Interviewer: The target is large ribosomal subunit protein uL24 from Thermococcus kodakarensis: MKLDMKQPRKQRKFLYNAPLHLRGKIMSAPLSKELREKYGVRNLPIRVGDKVKVMRGDFKGVEGKVVEVDLRRYRIHVEGVTHKKTDGTEVFYPLHPSNVMIVELNLEDEKREKIIERRAA

The starting antibody Fv, numbered sequentially along each chain, is: VH: QVQLVQSGAEVKKPGASVKVSCKASGYTFTSYNLHWVRQAPGQGLEWMGYIRLSDGVTKYNEKFKGKATMTSDTSASTAYMELSSLRSDDTAVYYCARYIILLQVYDYWGQGTTVTVSS VL: DIVMTQSPSTLSASVGDRVTITCKASQSISKFVAWYQQKPGKAPKLLISDSSNLESGVPSRFSGSGSGTEFTLTISSLQPDDFATYFCQQTLRQAATFGQGTKLEIK

The two are predicted to dock like this:
């Protein structure tokens, strides 16, 4: 599923053409150390309602719930991660999943339970 | 309403075996793991193991390997635990409990089955 | 194995008192602890998950806190119905381990 980072043109073409079900898998983030120990998995696809910690960039250290997962742009929106546009309107600052870490799971997602059960077995 | 109903109390002699049942109702039986927990008289709670009801996979606390056997009949929404070669220190209340995998807690418990092993 | 140690073993208190029960883990377990209430002759009842999350139907006088190795269960105003034994459980690993219990006796 992952492109070779040494071939950036092929990576861009793959991401642009990827179908939505594959984009969901690409939109994974690492789990916190505590969650990795609890569930026995390193990464999960990000879901709306997960709590994440920003690990890089201007918002490093900010924690918030994921309010949107944008599969077209490969970006997520997180509570409290916003900036002002030139006209003063406050908008979400979009984050790439590789720059965040999941610190709490949305527990109301039954499909996620099955993923964890299968991988932990 | 979620409910776990266990079989009645048992009095056994050393060396015998016993099979405790746990009948579930009010939820999809195969969607949850079922754990067995024991409580010796005046003691705390001790995890014995579980059965994953979707496929029958079991995992035992090492202390109870060879002692306990956990099985199920999904058509009857019933789980079983058999204890073999009973000794007096197997005297306890045995609970079945529904497991919530994401929280790793027990949200519903059977009423318990008292097993007494005496000469 | 993660050992959970409760204190005190027995606690006597009067109706209306604030009581606190402590549970210590033998290693850091983040916030991953649950609390159960067990009345004589009955199965345990889940009160709290993830250190502080109150289960539905549990009275608001119950609260939990803690992270790492030390956790507390607090009853803010003790009621006669709260006479019971209380257990903590580590919820970091599927192989559950429980504290030895704290018996709460009403004076």
């Amino acid at each position: 599923m992952k492109l070779d980072m040494k071939q950036p043109r092929k990576q861009r073409k793959f991401l642009y053409n990827a179908p939505l079900h594959l984009r969901g898998k690409i939109m994974s983030a690492p789990l916190s150390k505590e969650l990795r120990e609890k569930y026995g998995v390193r990464n999960l696809p990000i879901r709306v309602g997960d709590k994440v910690k920003v690990m890089r960039g201007d918002f490093k250290g900010v924690e918030g719930k994921v309010v949107e997962v944008d599969l077209r742009r490969y970006r997520i929106h997180v509570e409290g991660v916003t900036h002002k546009k030139t006209d003063g309107t406050e908008v979400f600052y979009p984050l790439h999943p590789s720059n965040v870490m999941i610190v709490e799971l949305n527990l109301e997602d039954e499909k996620r339970e099955k993923i964890i059960e299968r991988r932990a077995a | 309403q979620v409910q776990l109903v266990q079989s009645g109390a048992e009095v056994k002699k050393p060396g015998a075996s016993v099979k405790v049942s746990c009948k579930a109702s009010g939820y999809t039986f195969t969607s949850y793991n079922l754990h067995w927990v024991r409580q010796a008289p005046g003691q705390g709670l001790e995890w014995m193991g579980y059965i994953r009801l979707s496929d029958g996979v079991t995992k035992y606390n090492e202390k109870f390997k060879g002692k306990a056997t956990m099985t199920s009949d999904t058509s009857a929404s019933t789980a079983y635990m058999e204890l073999s070669s009973l000794r007096s220190d197997d005297t306890a209340v045995y609970y079945c409990a529904r497991y919530i995998i994401l929280l790793q807690v027990y949200d519903y418990w059977g009423q318990g089955t008292t097993v007494t092993v005496s000469s | 194995d993660i050992v959970m140690t409760q204190s005190p073993s027995t606690l006597s208190a009067s109706v209306g008192d604030r009581v606190t029960i402590t549970c210590k883990a033998s290693q850091s377990i983040s916030k991953f602890v649950a609390w159960y209430q067990q009345k004589p002759g009955k199965a345990p009842k889940l009160l709290i998950s993830d250190s502080s999350n109150l289960e539905s139907g549990v009275p608001s006088r119950f609260s939990g806190s803690g992270s790492g190795t030390e956790f507390t269960l607090t009853i803010s105003s003790l009621q006669p119905d709260d006479f019971a034994t209380y257990f903590c459980q580590q919820t970091l690993r599927q192989a559950a381990t429980f504290g030895q219990g704290t018996k709460l006796e009403i004076k």

Designer: All structures and binding changes here are computational predictions, not measurements.

Interviewer: Is predicted binding worse or better with VH I101N and VL S30G?

Designer: Neither; it is about unchanged. VH I101 rests against target E113 and E117, and VL S30 against target E34, whereas their replacements only graze E117 and E34. New backbone hydrogen bonds from VH L102 and L103 to target K38 may offset the losses. The starting sequence remains the working design.

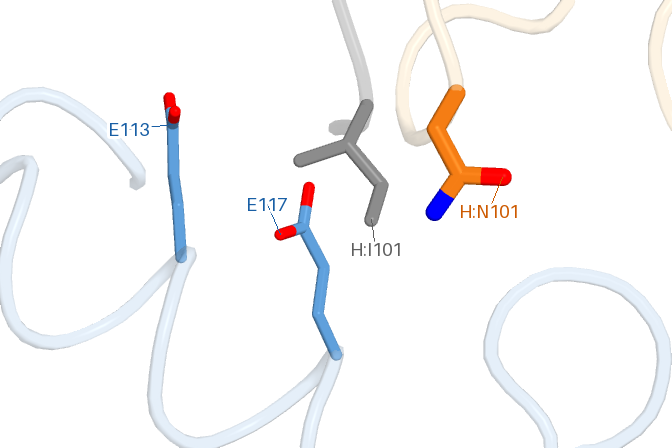
VH I101N near target E113 and E117, with the old side chain gray, the new one orange and target residues blue. Here and below, any dashes link polar atoms that lie close in one sampled model; some don't hold up in repeat predictions, and the text doesn't count them.

Interviewer: Do VH S31Q and I101K leave binding intact?

Designer: Yes, and they slightly improve it in the prediction. VH 31 has no stable target contact either way, and VH K101 only brushes target E117. The pose shifts: VH L102 loses its backbone hydrogen bond to target Y39, while it and VH L103 gain ones to target K38. Lysine may suit these acidic surroundings, though neither replacement is tested alone. This becomes the working design.

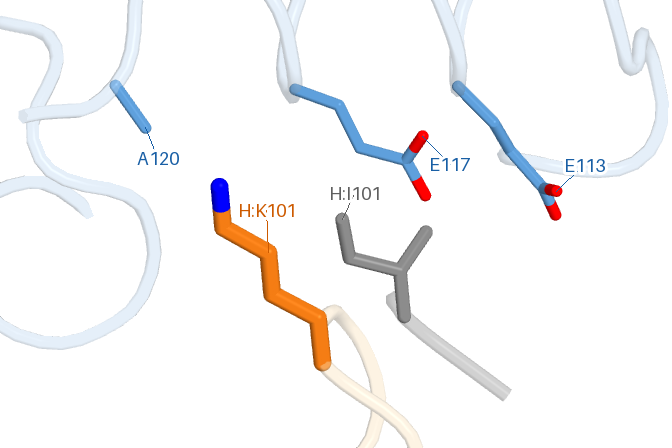
VH I101K with target E113, E117 and A120.

Interviewer: What do VH I100F and Q104K do to binding?

Designer: Nothing notable; computed binding holds steady. VH F100 just reaches target E117, where isoleucine had no stable contact. VH K104 keeps glutamine's hydrogen bond to the target K38 backbone and adds packing, but contacts elsewhere come and go. Neither replacement is kept.

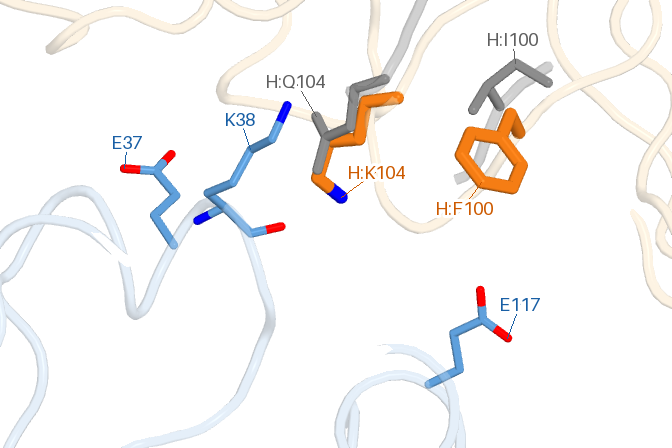
VH Q104K and I100F with target E37, K38 and E117.

Interviewer: True or false: VH K101Y and L102E with VL F32W and D50F would favor binding over the working design.

Designer: False; they are predicted to disfavor it strongly, and no reliable pose emerges. In the working design, VH L102 lies against target Y39, E113 and E117, and VL F32 against target L35 and K38. Glutamate at VH 102 could repel those acidic neighbors, but four replacements share the result.

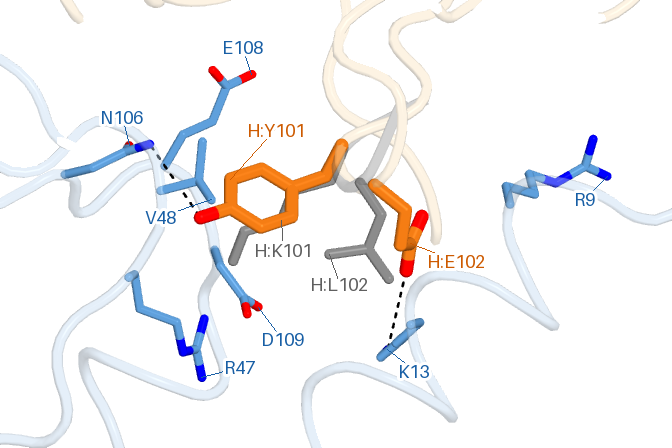
VH L102E and K101Y, with the earlier binder overlaid on the new pose, near target R47, V48, N106 and E108.

Interviewer: Your verdict on VL L92H and R93Y: a help, a hindrance, or neither?

Designer: A large predicted hindrance, leaving the binder's placement uncertain. VL L92 had packed against target E34, E37 and K38, and VL R93 had formed a salt bridge with E37. Tyrosine cannot supply that charge, and histidine may fit less well than leucine.

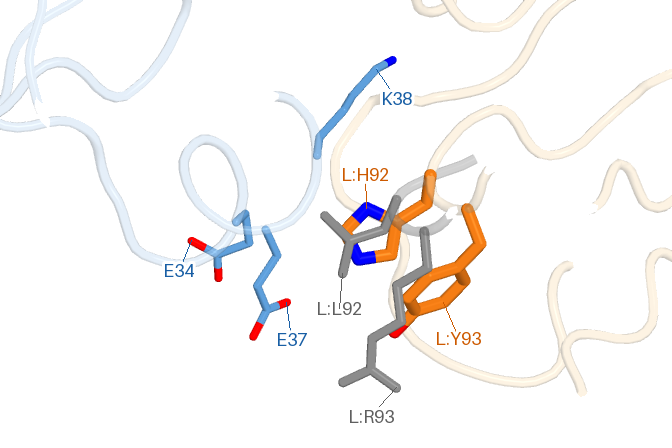
VL L92H and R93Y with target E34, E37 and K38.

Interviewer: Is binding worse or better with VH N33T and V105T?

Designer: Neither, by the prediction, so the working design stays. These positions make no lasting target contact before or after. The salt bridge from VL K31 to target E104 disappears, suggesting that it is dispensable.

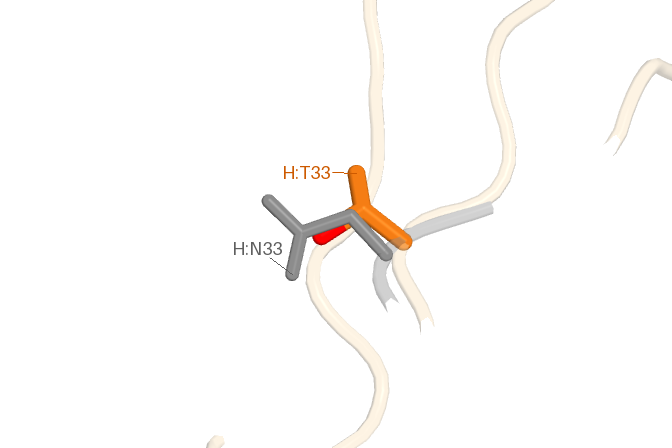
VH N33T, with no target residue close enough to draw.

Interviewer: Do VH L102K and Q104E leave binding intact?

Designer: No, they impair modelled binding, although VH K102 forms a salt bridge with target E113, and VH E104 with target K38. Leucine's packing against target Y39 and E117 is lost, along with the backbone hydrogen bonds from VH 102 and 103 to target K38. Charged groups are costly to strip of water, and these pairs apparently cannot make up for the losses.

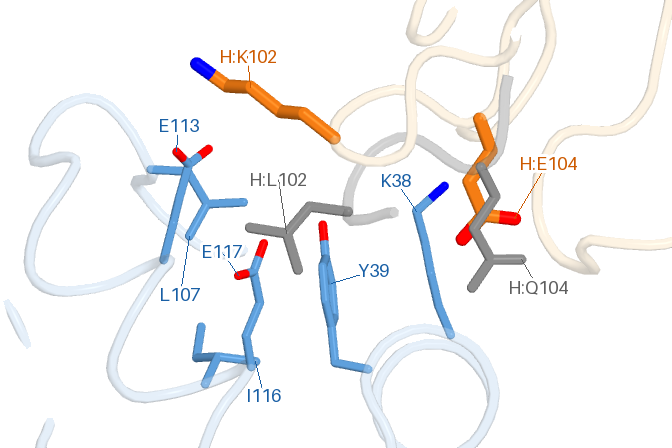
VH L102K and Q104E with target K38, Y39, E113 and E117.

Interviewer: What do VL I29K and T91E do to binding?

Designer: They are expected to weaken it greatly, and the pose is unresolved. VL I29 had only skimmed target E34, while the VL T91 backbone hydrogen-bonded to target K38. Either new charge might disturb these loops, but the contacts do not settle the cause.

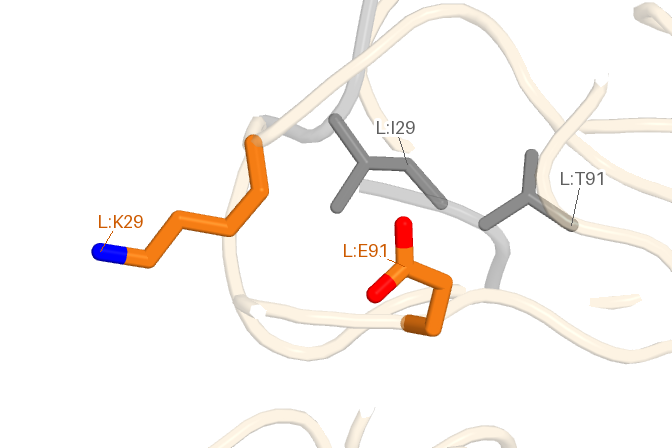
VL T91E and I29K, with the earlier binder overlaid on the new pose and no target residue within drawing range.

Interviewer: True or false: VH L102F and L103Y with VL Q27A and F32E would favor binding.

Designer: False; computed binding is far worse, with no dependable pose. Both VH leucines had made backbone hydrogen bonds to target K38, and VL Q27 had grazed target E37. VL F32E removes a ring that lay against target L35 and K38, a plausible cost that this variant cannot isolate.

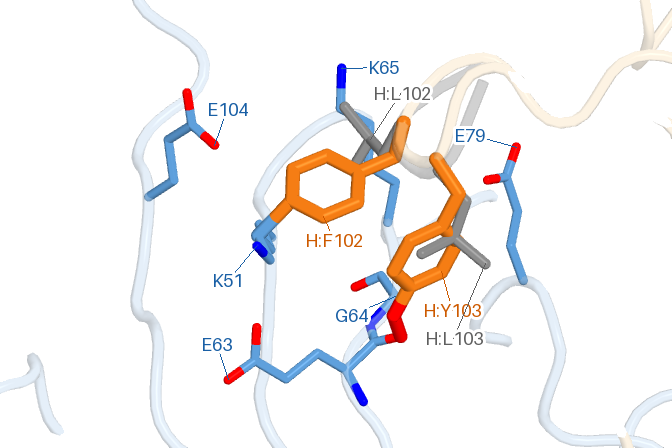
VH L102F and L103Y, with the earlier binder overlaid on the new pose, near target K51, E63, K65 and E79.

Interviewer: Is VH L102Y with VL Q27N, I29Y and L92Q a help, a hindrance, or neither?

Designer: A major hindrance in the prediction, and the new contacts are uncertain. VL Q27 and I29 were marginal contacts, but VH L102 packed against target Y39, E113 and E117, and VL L92 against target E34, E37 and K38. Adding polar groups at both sites may spoil that fit.

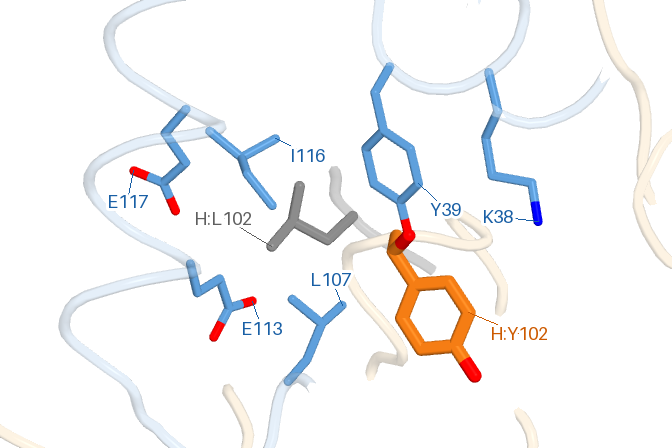
VH L102Y with target Y39, L107, E113, I116 and E117.

Interviewer: Is binding worse or better with VH L102F and VL T91Q?

Designer: Better, as modelled. VH F102 keeps leucine's packing against target Y39, E113 and E117 and also reaches L107 and I116, though its backbone bond to K38 goes. VL Q91 preserves threonine's backbone bond to target K38. The larger ring probably fills a hydrophobic patch more completely, but the gain belongs to the pair. Both enter the working design.

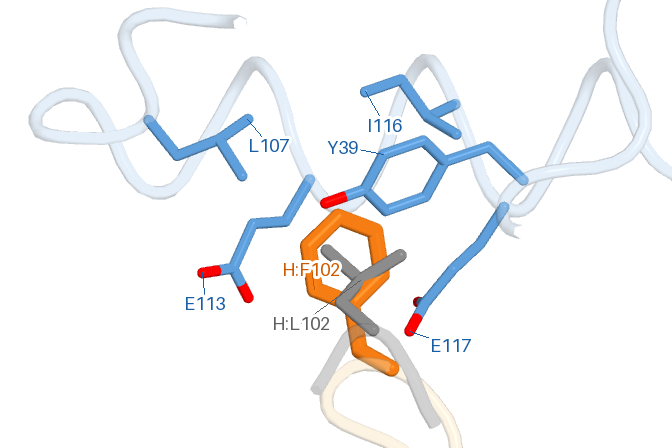
VH L102F with target Y39, L107, E113, I116 and E117.

Interviewer: What do VH Q104E and VL F32K do to binding?

Designer: They sharply weaken predicted binding and leave no trustworthy pose. VH Q104 had only brushed target K38, whereas VL F32 sat against target L35 and K38. Lysine removes that aromatic surface and may bring like charges together.

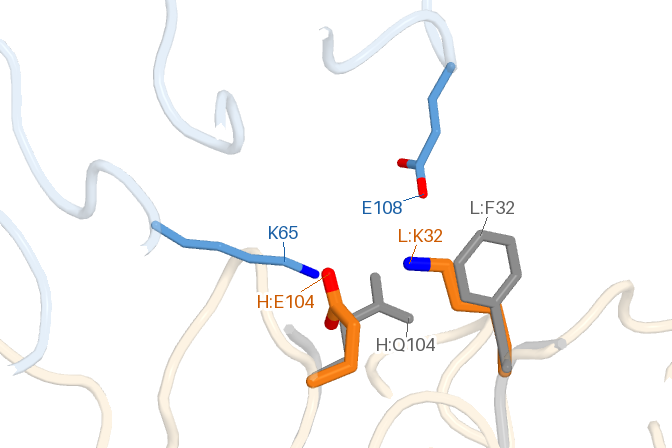
VL F32K and VH Q104E, with the earlier binder overlaid on the new pose, near target K65 and E108.

Interviewer: True or false: VH Q104L and VL V33L would favor binding.

Designer: False; they are expected to disfavor it. VH 104 still only grazes target K38, VL 33 still has no stable contact, and VL K31 even regains its salt bridge to target E104. The contacts do not explain the decline.

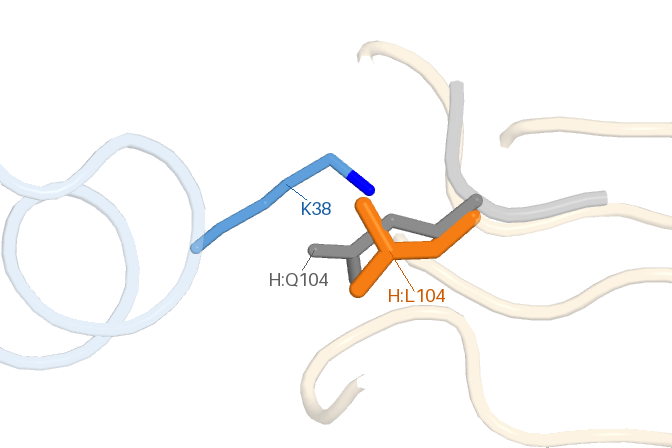
VH Q104L with target K38.

Interviewer: What is your verdict on VL Q27N and Q91Y?

Designer: A large computed hindrance, with the pose in doubt. VL Q27 had scarcely met target E37, and VL Q91 had bonded to target K38 through its backbone. A bulky ring at VL 91 might push that backbone out of position.

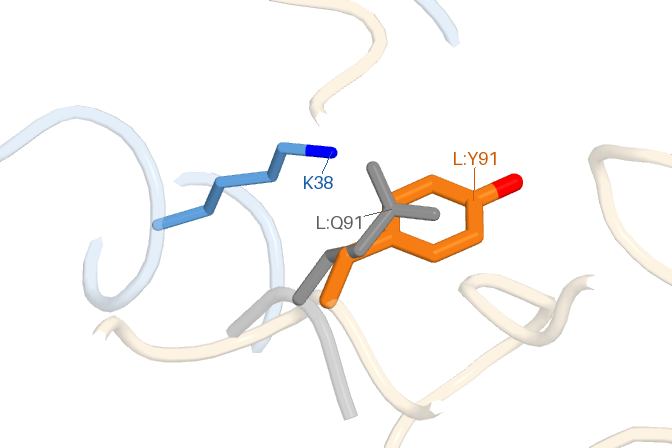
VL Q91Y with target K38.

Interviewer: Is binding worse or better with VH F102M and VL Q91W?

Designer: Far worse in the prediction, and the placement is unreliable. Flexible methionine replaces the ring that nestled among target Y39, L107 and I116, while tryptophan may crowd the VL 91 backbone bond to target K38. Either could be responsible.

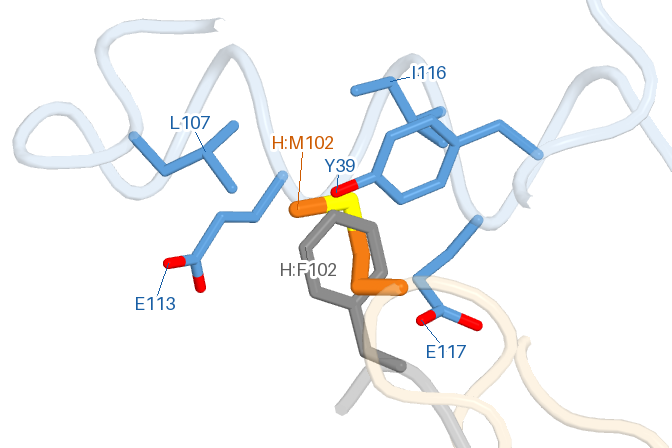
VH F102M with target Y39, L107, E113, I116 and E117.

Interviewer: Do VH F102E and VL K31Y leave binding intact?

Designer: No, they severely impair modelled binding, and no clear pose results. VL K31 had little contact with target E104, so I suspect VH E102 more. It puts a negative charge where phenylalanine met a hydrophobic patch bordered by target E113 and E117.

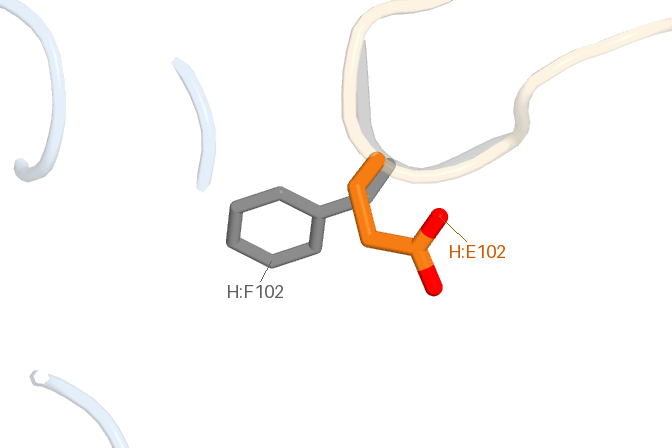
VH F102E, with the earlier binder overlaid on the new pose and no target residue within drawing range.

Interviewer: What do VH L53P and Q104K with VL V33L and Q91S do to binding?

Designer: Nothing notable is predicted, so none is kept. VH K104 packs against target K38, which glutamine only grazed, and VL S91 retains the backbone bond to that residue. VH 53 and VL 33 have no stable target contact in either form.

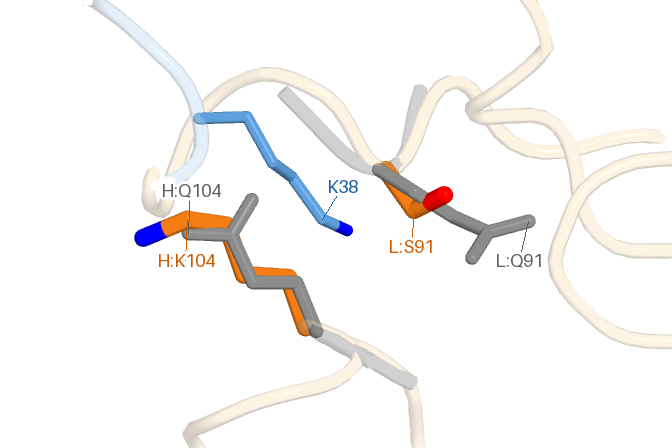
VL Q91S and VH Q104K with target K38.

Interviewer: True or false: VH Y32K, Q104K and V105T with VL Q91S would favor binding.

Designer: True, slightly, in the prediction. VH K104 again adds packing against target K38, VL S91 keeps its backbone bond, and VL D50 gains a salt bridge to the same lysine. VH 32 and 105 make no lasting contact before or after. The previous variant shares VH Q104K and VL Q91S without gaining, so the accompanying replacements may matter indirectly. All four join the working design.

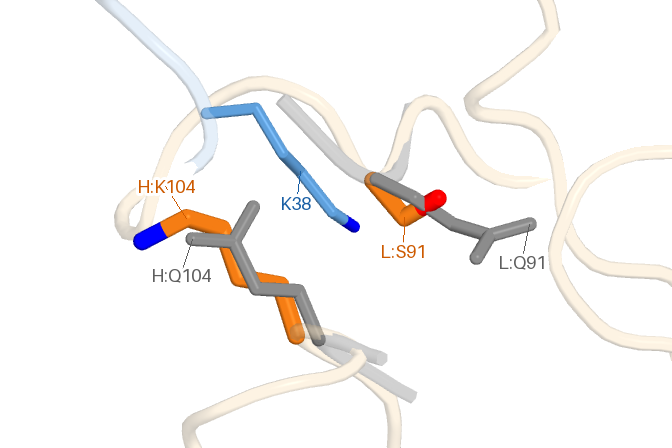
VH Q104K and VL Q91S with target K38.

Interviewer: Are VH K104F and VL R93K a help, a hindrance, or neither?

Designer: A large predicted hindrance. VH F104 still packs against target K38, and VL K93 keeps the salt bridge to target E37. Elsewhere, however, target K38 loses its bonds to VH L103 and VL D50, and VL F32 parts from target Y39. Those losses may outweigh a new salt bridge from VH K101 to target E117 and a backbone bond from VH F102 to target Y39. The working design stays.

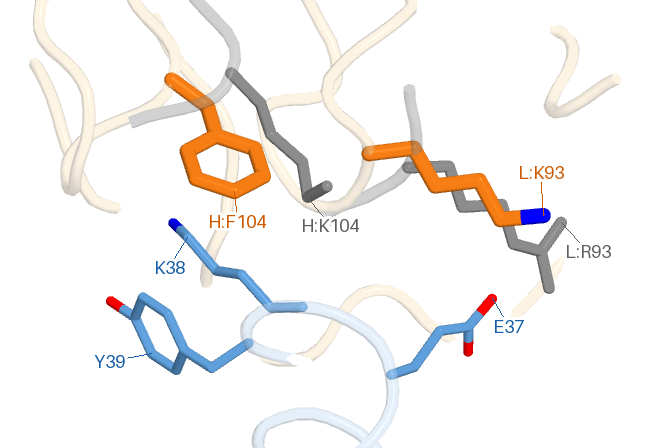
VL R93K and VH K104F with target E37, K38 and Y39.

Interviewer: Which design comes out best overall?

Designer: The one carrying VH S31Q, Y32K, I101K, L102F, Q104K and V105T, plus VL T91S. Its predicted binding is far better than the starting design's, and its interface is modelled with confidence: VH: QVQLVQSGAEVKKPGASVKVSCKASGYTFTQKNLHWVRQAPGQGLEWMGYIRLSDGVTKYNEKFKGKATMTSDTSASTAYMELSSLRSDDTAVYYCARYIKFLKTYDYWGQGTTVTVSS VL: DIVMTQSPSTLSASVGDRVTITCKASQSISKFVAWYQQKPGKAPKLLISDSSNLESGVPSRFSGSGSGTEFTLTISSLQPDDFATYFCQQSLRQAATFGQGTKLEIK

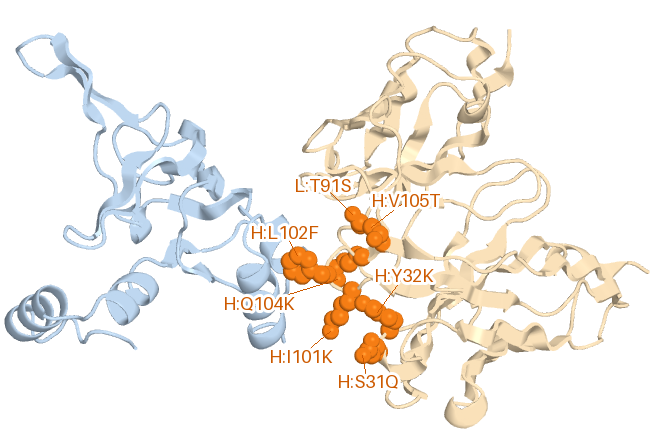
The final complex, with the target pale blue, the binder pale orange and side chains that differ from the start as orange spheres.

Interviewer: What does this target want from a binder?

Designer: The predictions favor phenylalanine at VH 102, against target Y39, L107, E113, I116 and E117. They also favor surrounding target K38 with backbone hydrogen bonds from VH L103 and VL 91, a salt bridge from VL D50, and packing from VH K104 and the aromatic VL F32. Serine, threonine and glutamine all appear acceptable at VL 91. Nearby, they favor keeping VL L92 against target E34, E37 and K38, and VL R93 paired with target E37.

They disfavor variants with a charge at VH 102 or VL 32, glutamate or a large ring at VL 91, a polar residue at VL 92, or an acidic or hydrophobic residue at VH 104. Since the replacements come in groups, each preference is an inference. Together they favor preserving hydrophobic packing and the bonds around target K38 over adding salt bridges at their expense.